# Reading a minibinder's interface with ribosomal protein eL20

Target, large ribosomal subunit protein eL20: MPTKAKGEQLREFVVIGRKLPSDKDPNPPMYKMQIFATNHVIAKSRFWYFTSMLRRVKKANGEIVSCEEVFERRPGSIKNYGIWLKYDSRTNHHNMYREYRDNTVAGAVTQCYRDMGARHRAQADRIHVIFVLLCV

Starting binder, 70 residues: GFTRDEGKYLLVKVLHKMVGGPPASEEELQALYQEIKAGPPEEMDAMFDAIDNMPEEQFQRMARFLKRLN

In silico complex, binder last:
């Protein structure tokens, strides 16, 4: 099973941001995104990428309200996770979507890395998780 | 069943819903989707490519999953 022993492990963050308040909009709406990243800096960068693409808020006109790591306290029930990923082989880019059933998002991501190692001999540092969807 | 185009639209709607904020009309979401489709950023292009190339059964399962999230 491939692991992330050579690099920083993916951690779960919840990043909240908004447009800068102004006289015309003194209480702008909050935008929130669950992001998997190795550190806070990358998590914030990912937030701006997605919110800008979705025409919600651009970094130049916005602020981060919070960026907090989340730890699963109660796994609860088995959930279905959809994971979008990019695998960079030595010669190509491979764009994939995989589903995994697990109690936690961290568990689902771990299954994904294990699966990619078994099927593609993929080293963890060549796998980029683009996005994770949860279906309860 | 869903078409690949419908699946990509569903993905954009899910992403838009997930970040929250004021709700958008169906017309606004369609306009957003068409703009992204015309020049997708690198990671959206990768997700669209995955949608285009996945086996049909997997695609239909994923599309139904995305529909439930909307």
């Amino acid at each position: 099973m491939p692991t992330k022993a050579k690099g920083e492990q993916l951690r779960e963050f919840v990043v909240i941001g908004r447009k800068l308040p102004s006289d015309k909009d003194p209480n702008p709406p909050m935008y929130k995104m669950q992001i998997f990243a190795t550190n806070h800096v990358i998590a914030k960068s990912r937030f701006w990428y997605f919110t800008s693409m979705l025409r919600r808020v651009k970094k130049a006109n916005g602020e981060i309200v919070s960026c907090e790591e989340v730890f699963e306290r109660r796994p609860g029930s088995i959930k279905n996770y959809g994971i979008w990923l990019k695998y960079d082989s030595r010669t190509n880019h491979h764009n994939m979507y995989r589903e995994y059933r697990d109690n936690t998002v961290a568990g689902a991501v771990t299954q994904c890395y294990r699966d990619m190692g078994a099927r593609h001999r993929a080293q963890a540092d060549r796998i980029h998780v683009i996005f994770v969807l949860l279906c309860v | 069943g869903f078409t690949r185009d419908e699946g990509k639209y569903l993905l954009v709607k899910v992403l838009h819903k997930m970040v929250g904020g004021p709700p958008a009309s169906e017309e606004e979401l369609q306009a957003l989707y068409q703009e992204i489709k015309a020049g997708p950023p690198e990671e959206m292009d990768a997700m669209f490519d995955a949608i285009d190339n996945m086996p049909e059964e997997q695609f239909q399962r994923m599309a139904r999953f995305l529909k439930r999230l909307n």

The target site combines a helix bearing Arg46, Tyr49, Met53, Leu54 and Arg55 with strands bearing Lys32, Trp84, Asn95, Tyr97 and Phe131. The binder meets it with four helices and their connecting loops.

All structures and binding outcomes here are computed predictions, not measurements. Each mutant is made from, and compared with, the working design, meaning the best binder so far.

## Mutant 1: phenylalanine 65 to glycine

What impact does this substitution have on binding strength?

Result: Predicted binding strength decreases. In the binder's fourth helix, Phe65 rests against target Tyr97, Leu133, Leu134 and Cys135, whereas glycine only grazes the two leucines. The position probably needs a side chain that can reach the target. The starting binder remains the working design.

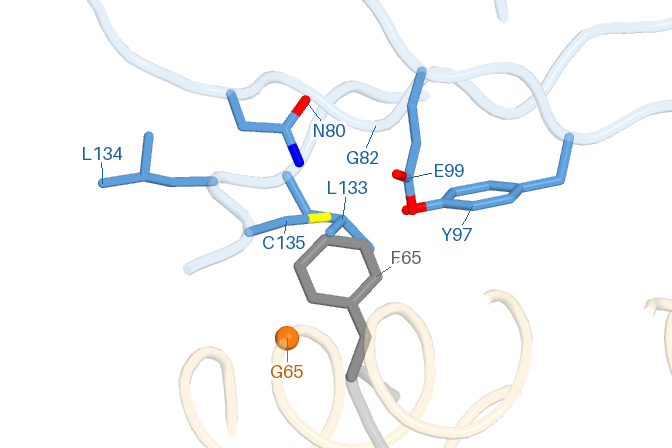
Phenylalanine 65 (gray) to glycine (orange), with target residues including Tyr97, Leu133 and Cys135 in blue. These views use one predicted model apiece and draw its polar contacts as dashes; the description keeps to bonds found in a majority of the models.

## Mutant 2: alanine 38 to lysine

What does this substitution mean for complex formation?

Result: Complex formation is predicted to be favoured, and Lys38 is carried forward. Neither residue at this second-helix position keeps a contact with the target. Elsewhere, binder His16 and Gly20 switch their hydrogen bonds from target Arg56 to Arg55. The benefit may be indirect, and the contacts do not clearly explain it.

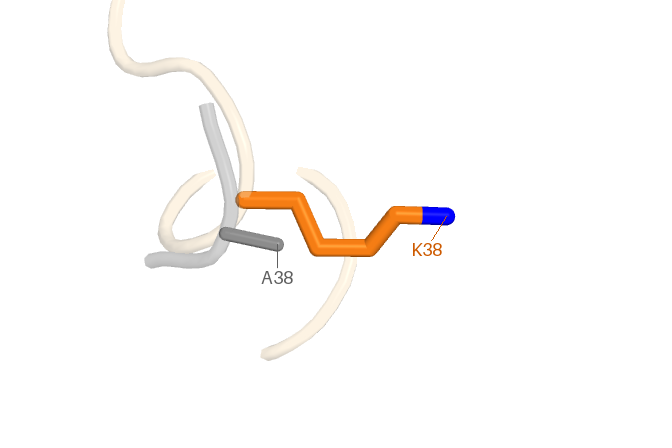
Alanine 38 to lysine, with no target residue near enough to draw.

## Mutant 3: leucine 15 to phenylalanine, methionine 44 to lysine

What is the expected effect of this pair?

Result: It is expected to diminish binding and is dropped. In the first helix, Phe15 keeps leucine's contacts with target Leu54 and Phe131 and adds Phe50. In the third, Lys44 still meets target Met53 and adds a backbone hydrogen bond to Tyr49. However, binder Pro41 loses its packing and Glu42 its salt bridge to target Lys86, which may outweigh the gains.

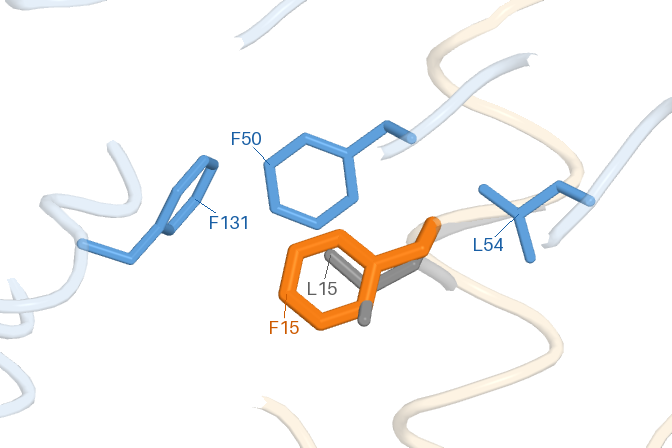
Leucine 15 to phenylalanine, beside target Phe50, Leu54 and Phe131.

## Mutant 4: glycine 21 to tryptophan, proline 41 to glutamate, methionine 44 to glutamate, methionine 54 to leucine

Does this mutant represent an improvement?

Result: No, a large regression is predicted, and nothing is kept. Binder Pro41 lies against target Tyr49 and Met53, and binder Met44 against Met53. The glutamates give up this packing, plausibly because their short, charged side chains suit a nonpolar patch poorly. In the binder's loops, Trp21 only brushes the target, as glycine does, while Leu54 extends its contact from target Tyr97 to Asn95 and Met96. No single substitution can be blamed.

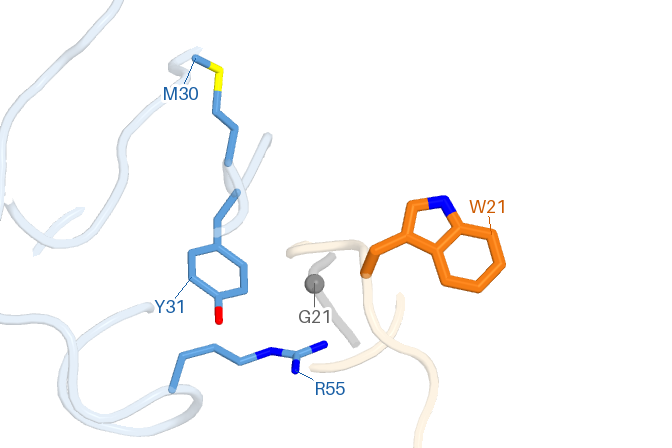
Glycine 21 to tryptophan, near target Met30, Tyr31 and Arg55.

## Mutant 5: glutamine 58 to glutamate, methionine 62 to glutamate

Does this mutant gain or lose affinity?

Result: It loses a great deal of predicted affinity and is set aside. In the fourth helix, Gln58 hydrogen bonds to the backbone of target Tyr97, and Met62 nestles against target Trp84 and Tyr97. Glu58 holds no lasting contact, Glu62 makes only faint ones, and the binder shifts position. Likely reasons are that glutamate lacks glutamine's hydrogen bond donor and is costly to bury against aromatic rings.

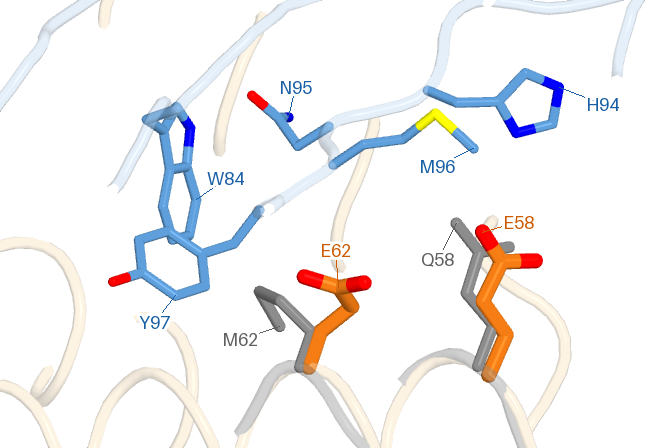
Glutamine 58 and methionine 62 to glutamate, near target Trp84 and Tyr97, with the old binder overlaid on the new pose.

## Mutant 6: histidine 16 to tyrosine, glutamate 43 to leucine

How does this pair look for binding?

Result: Promising, as modelled binding improves, and both join the working design. Tyr16 preserves histidine's packing with target Leu54 and Arg55 and its hydrogen bond to Arg55. In the third helix, Leu43 trades a salt bridge with target Arg46 for packing against it, and retains Tyr49 and Ile130. Binder Met47 also gains target Phe50 and Phe131. A better nonpolar fit may be responsible, though neither substitution is tested alone.

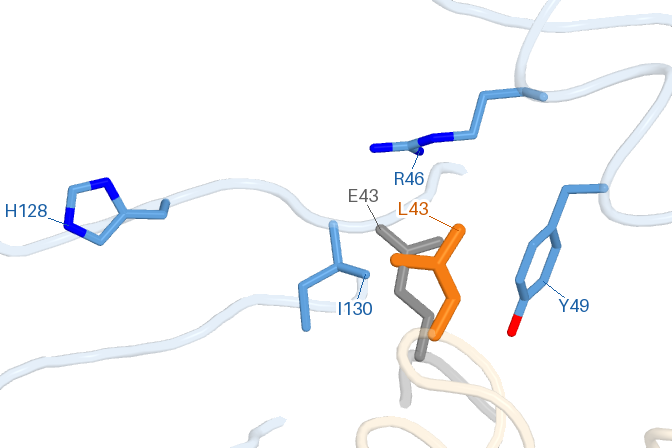
Glutamate 43 to leucine, among target Arg46, Tyr49 and Ile130.

## Mutant 7: leucine 11 to alanine, valine 19 to isoleucine, glycine 21 to leucine, proline 41 to arginine

How do these substitutions affect binding strength?

Result: Predicted binding strength decreases sharply, so all are discarded. Ile19 touches more of the target than valine does, but Ala11 no longer reaches target Trp84. Leu21 loses glycine's backbone hydrogen bond to target Arg55, and Arg41 loses proline's hold on target Tyr49 and Met53. Any of these losses could contribute.

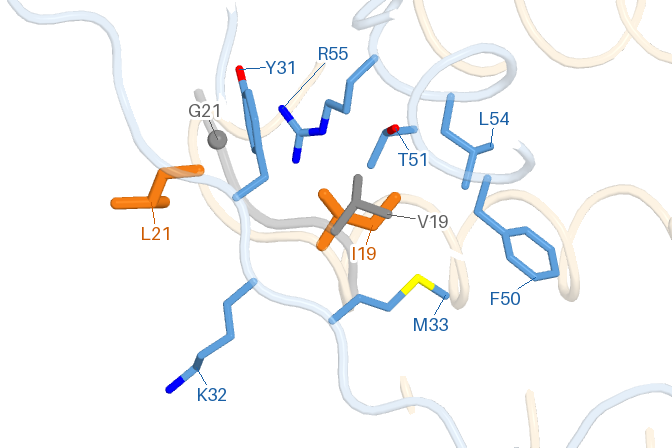
Valine 19 to isoleucine and glycine 21 to leucine, near target Tyr31, Lys32, Leu54 and Arg55.

## Mutant 8: methionine 18 to arginine

What happens to complex formation with this substitution?

Result: It is predicted to be essentially unaffected, and Met18 stays. At this first-helix position, packing against target Leu133 gives way to a hydrogen bond with the backbone of Leu134. Binder Val14 picks up the Leu133 contact, which may even out the exchange.

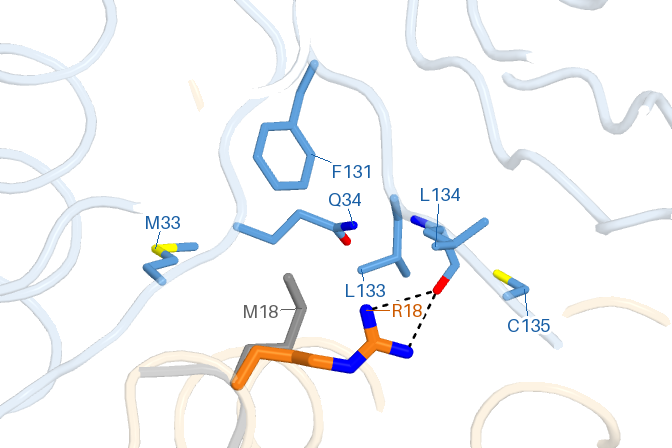
Methionine 18 to arginine, near target Met33, Leu133 and Leu134.

## Mutant 9: leucine 11 to tyrosine

What effect on binding is expected here?

Result: No appreciable effect is expected, and Leu11 stays. Tyrosine keeps the packing against target Trp84, adds a hydrogen bond to it and reaches Leu133. Meanwhile, binder Leu15 exchanges target Phe131 for Leu54. The larger ring seems to be accommodated without net benefit.

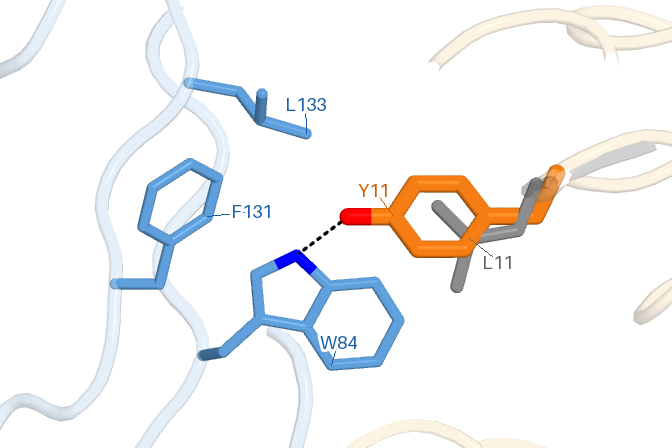
Leucine 11 to tyrosine, beside target Trp84, Phe131 and Leu133.

## Mutant 10: aspartate 49 to serine

Is this mutant an improvement?

Result: No, predicted binding is neither better nor worse, and Asp49 stays. From the third helix, either side chain touches target Asn95 and hydrogen bonds to it, suggesting that this contact does not require a negative charge.

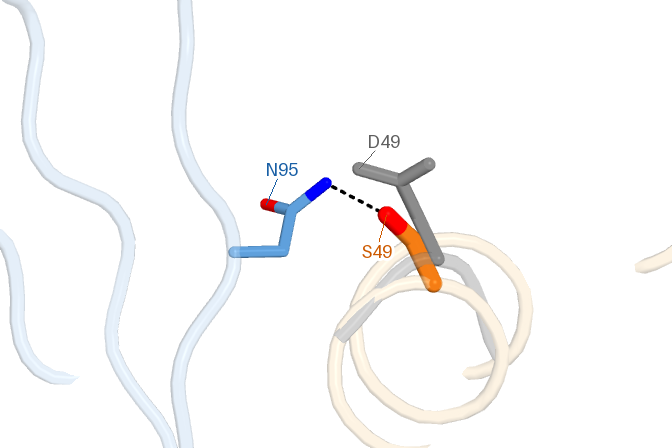
Aspartate 49 to serine, next to target Asn95.

## Mutant 11: methionine 18 to glutamine, valine 19 to leucine, tyrosine 33 to phenylalanine, phenylalanine 65 to arginine

Is affinity gained or lost relative to the working design?

Result: The mutant gains predicted affinity, and all four substitutions are carried forward. Gln18 leaves target Leu133 for Met33 and hydrogen bonds to the backbone of Gln34. Leu19 keeps valine's backbone bond to target Lys32 and its contact with Met33, while exchanging Thr51 and Arg55 for Tyr31 and Leu54. Binder position 33 has no stable contact before or after.

Phe65, which by now leans only on target Cys135, becomes an arginine that forms a salt bridge with target Glu99 and a hydrogen bond to the backbone of Val136. The new polar pairings plausibly help, but the credit belongs to the group.

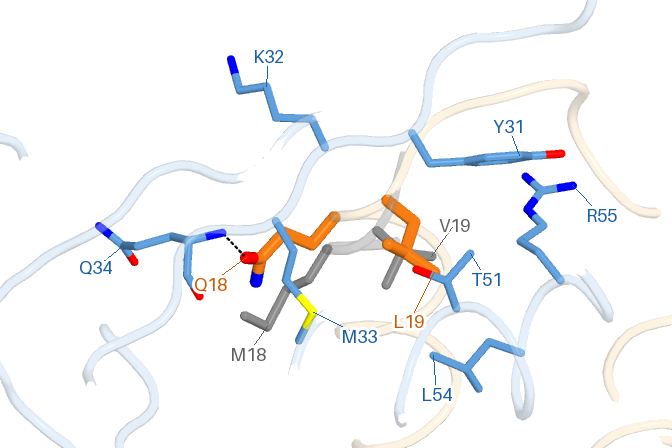
Methionine 18 to glutamine and valine 19 to leucine, near target Tyr31, Met33, Gln34 and Leu54.

## Mutant 12: tyrosine 16 to lysine, glutamate 35 to aspartate, methionine 44 to alanine, leucine 69 to isoleucine

How does this combination look for binding?

Result: Poor, as modelled binding deteriorates, and it is not adopted. Tyr16 hydrogen bonds to target Arg55, whereas Lys16 bonds to the backbone of target Leu54 and sets a positive charge beside Arg55. Repulsion is one possible cause. Binder Asp35 and Ile69 lose contacts that are already marginal, and Ala44 retains methionine's partners.

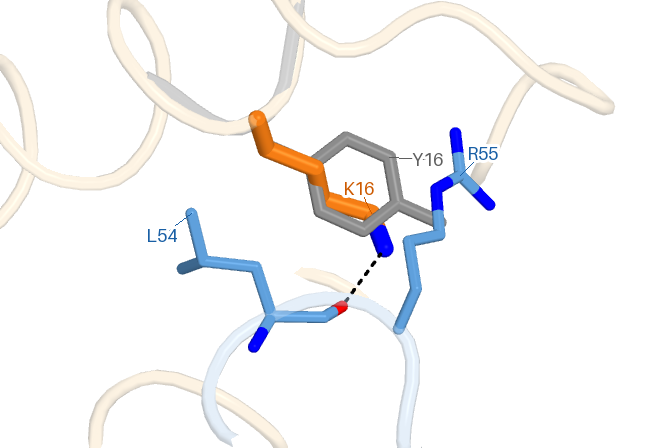
Tyrosine 16 to lysine, beside target Leu54 and Arg55.

## Mutant 13: methionine 62 to tryptophan

What is the impact on binding strength?

Result: Predicted binding strength is about the same, and Met62 stays. Both side chains sit against target Trp84 and Tyr97. Together with the glutamate mutant, this suggests that nonpolar character matters more here than extra bulk.

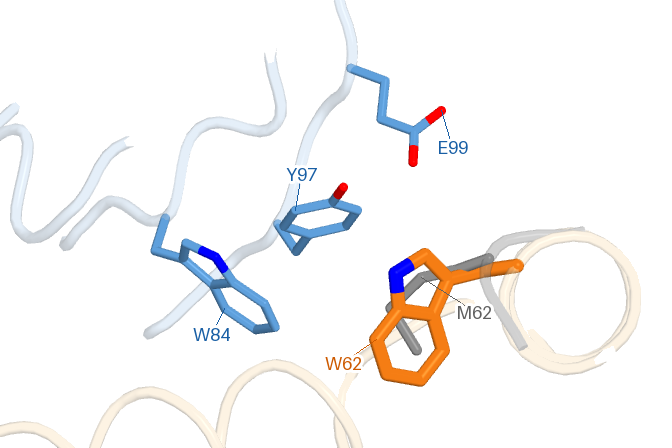
Methionine 62 to tryptophan, near target Trp84, Tyr97 and Glu99.

## Mutant 14: leucine 69 to tyrosine

How does complex formation respond?

Result: It is predicted to be largely unaffected, and Leu69 stays. Near the binder's end, leucine only skims target Cys135 and Val136, and tyrosine finds no regular partner, so the position probably contributes little. Binder Gln18 also loses its hydrogen bond to target Gln34, without evident cost.

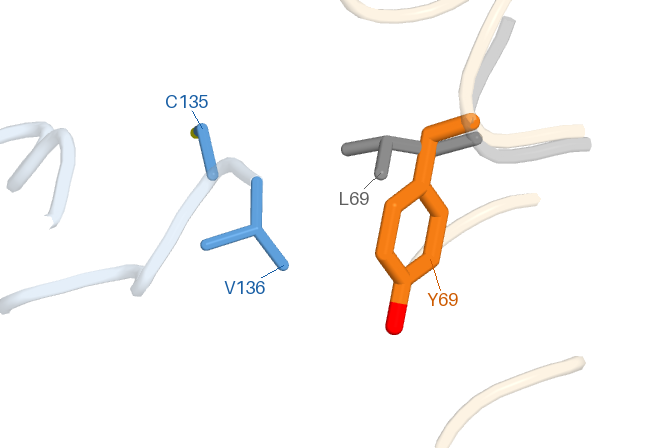
Leucine 69 to tyrosine, near target Cys135 and Val136.

## Mutant 15: leucine 15 to proline

What should be expected of this substitution?

Result: It is expected to diminish binding greatly, and Leu15 stays. Leucine fits against target Phe50 and Phe131, while proline scarcely reaches target Met33. The binder shifts, and its Gln18 and Pro41 lose hydrogen bonds. Proline lacks the backbone amide hydrogen that a helix relies on, so it probably distorts the first helix as well as removing packing.

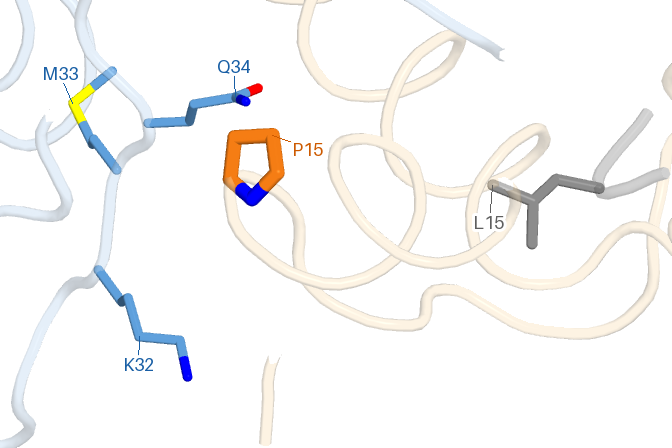
Leucine 15 to proline, near target Lys32, Met33 and Gln34, with the old binder overlaid on the new pose.

## Mutant 16: glutamate 35 to arginine

Does this charge reversal improve binding?

Result: No, computed binding is neither better nor worse, and Glu35 stays. From the second helix, glutamate makes only glancing contact with target Arg56. Arginine lies against it but brings like charges together, so packing and repulsion may cancel.

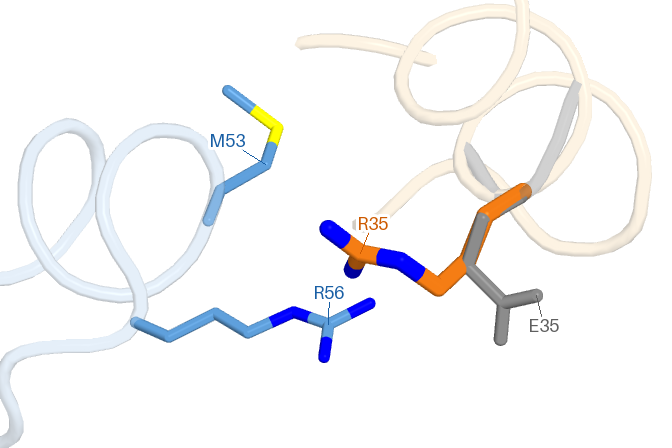
Glutamate 35 to arginine, near target Met53 and Arg56.

## What does this target want from a binder?

The best design is mutant 11, predicted to bind far better than the start, with a confidently modelled interface. It carries Tyr16, Gln18, Leu19, Phe33, Lys38, Leu43 and Arg65.

Final sequence: GFTRDEGKYLLVKVLYKQLGGPPASEEELQALFQEIKKGPPELMDAMFDAIDNMPEEQFQRMARRLKRLN

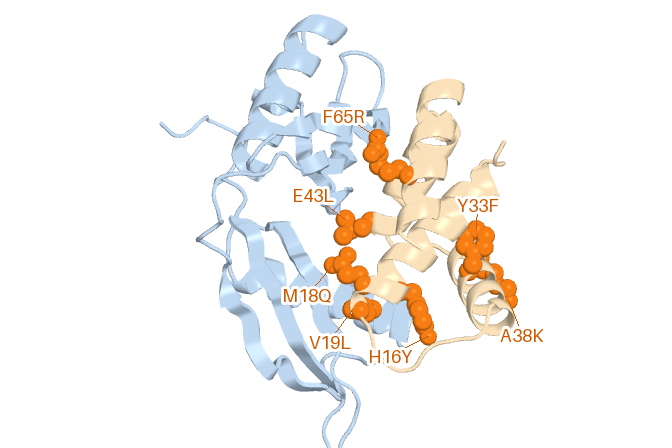
The final complex, with the target pale blue, the binder pale orange and side chains that differ from the start as orange spheres.

The predictions favour a nonpolar core, with binder Leu11, Met47, Ala50, Ile51 and Met62 around target Trp84, and binder Leu15 and Met47 on target Phe50 and Phe131. Larger aromatics at 11 and 62 are tolerated without gain. Binder Pro41, Leu43 and Met44 cover the target helix around Tyr49 and Met53, while binder Leu19 combines nonpolar packing with a backbone bond to target Lys32.

Around that core, they favour hydrogen-bonding side chains: binder Tyr16 for target Arg55, Gln58 for the backbone of target Tyr97, and positively charged Arg65 for target Glu99. Binder positions 18, 35, 49 and 69 tolerate the single substitutions tried.

They disfavour proline at binder position 15 and glycine at 65. With less certainty, because the evidence comes from combined substitutions, they also argue against replacing Pro41 or Gly21, shrinking Leu11, placing lysine at 16, or introducing charge at 44, 58 or 62.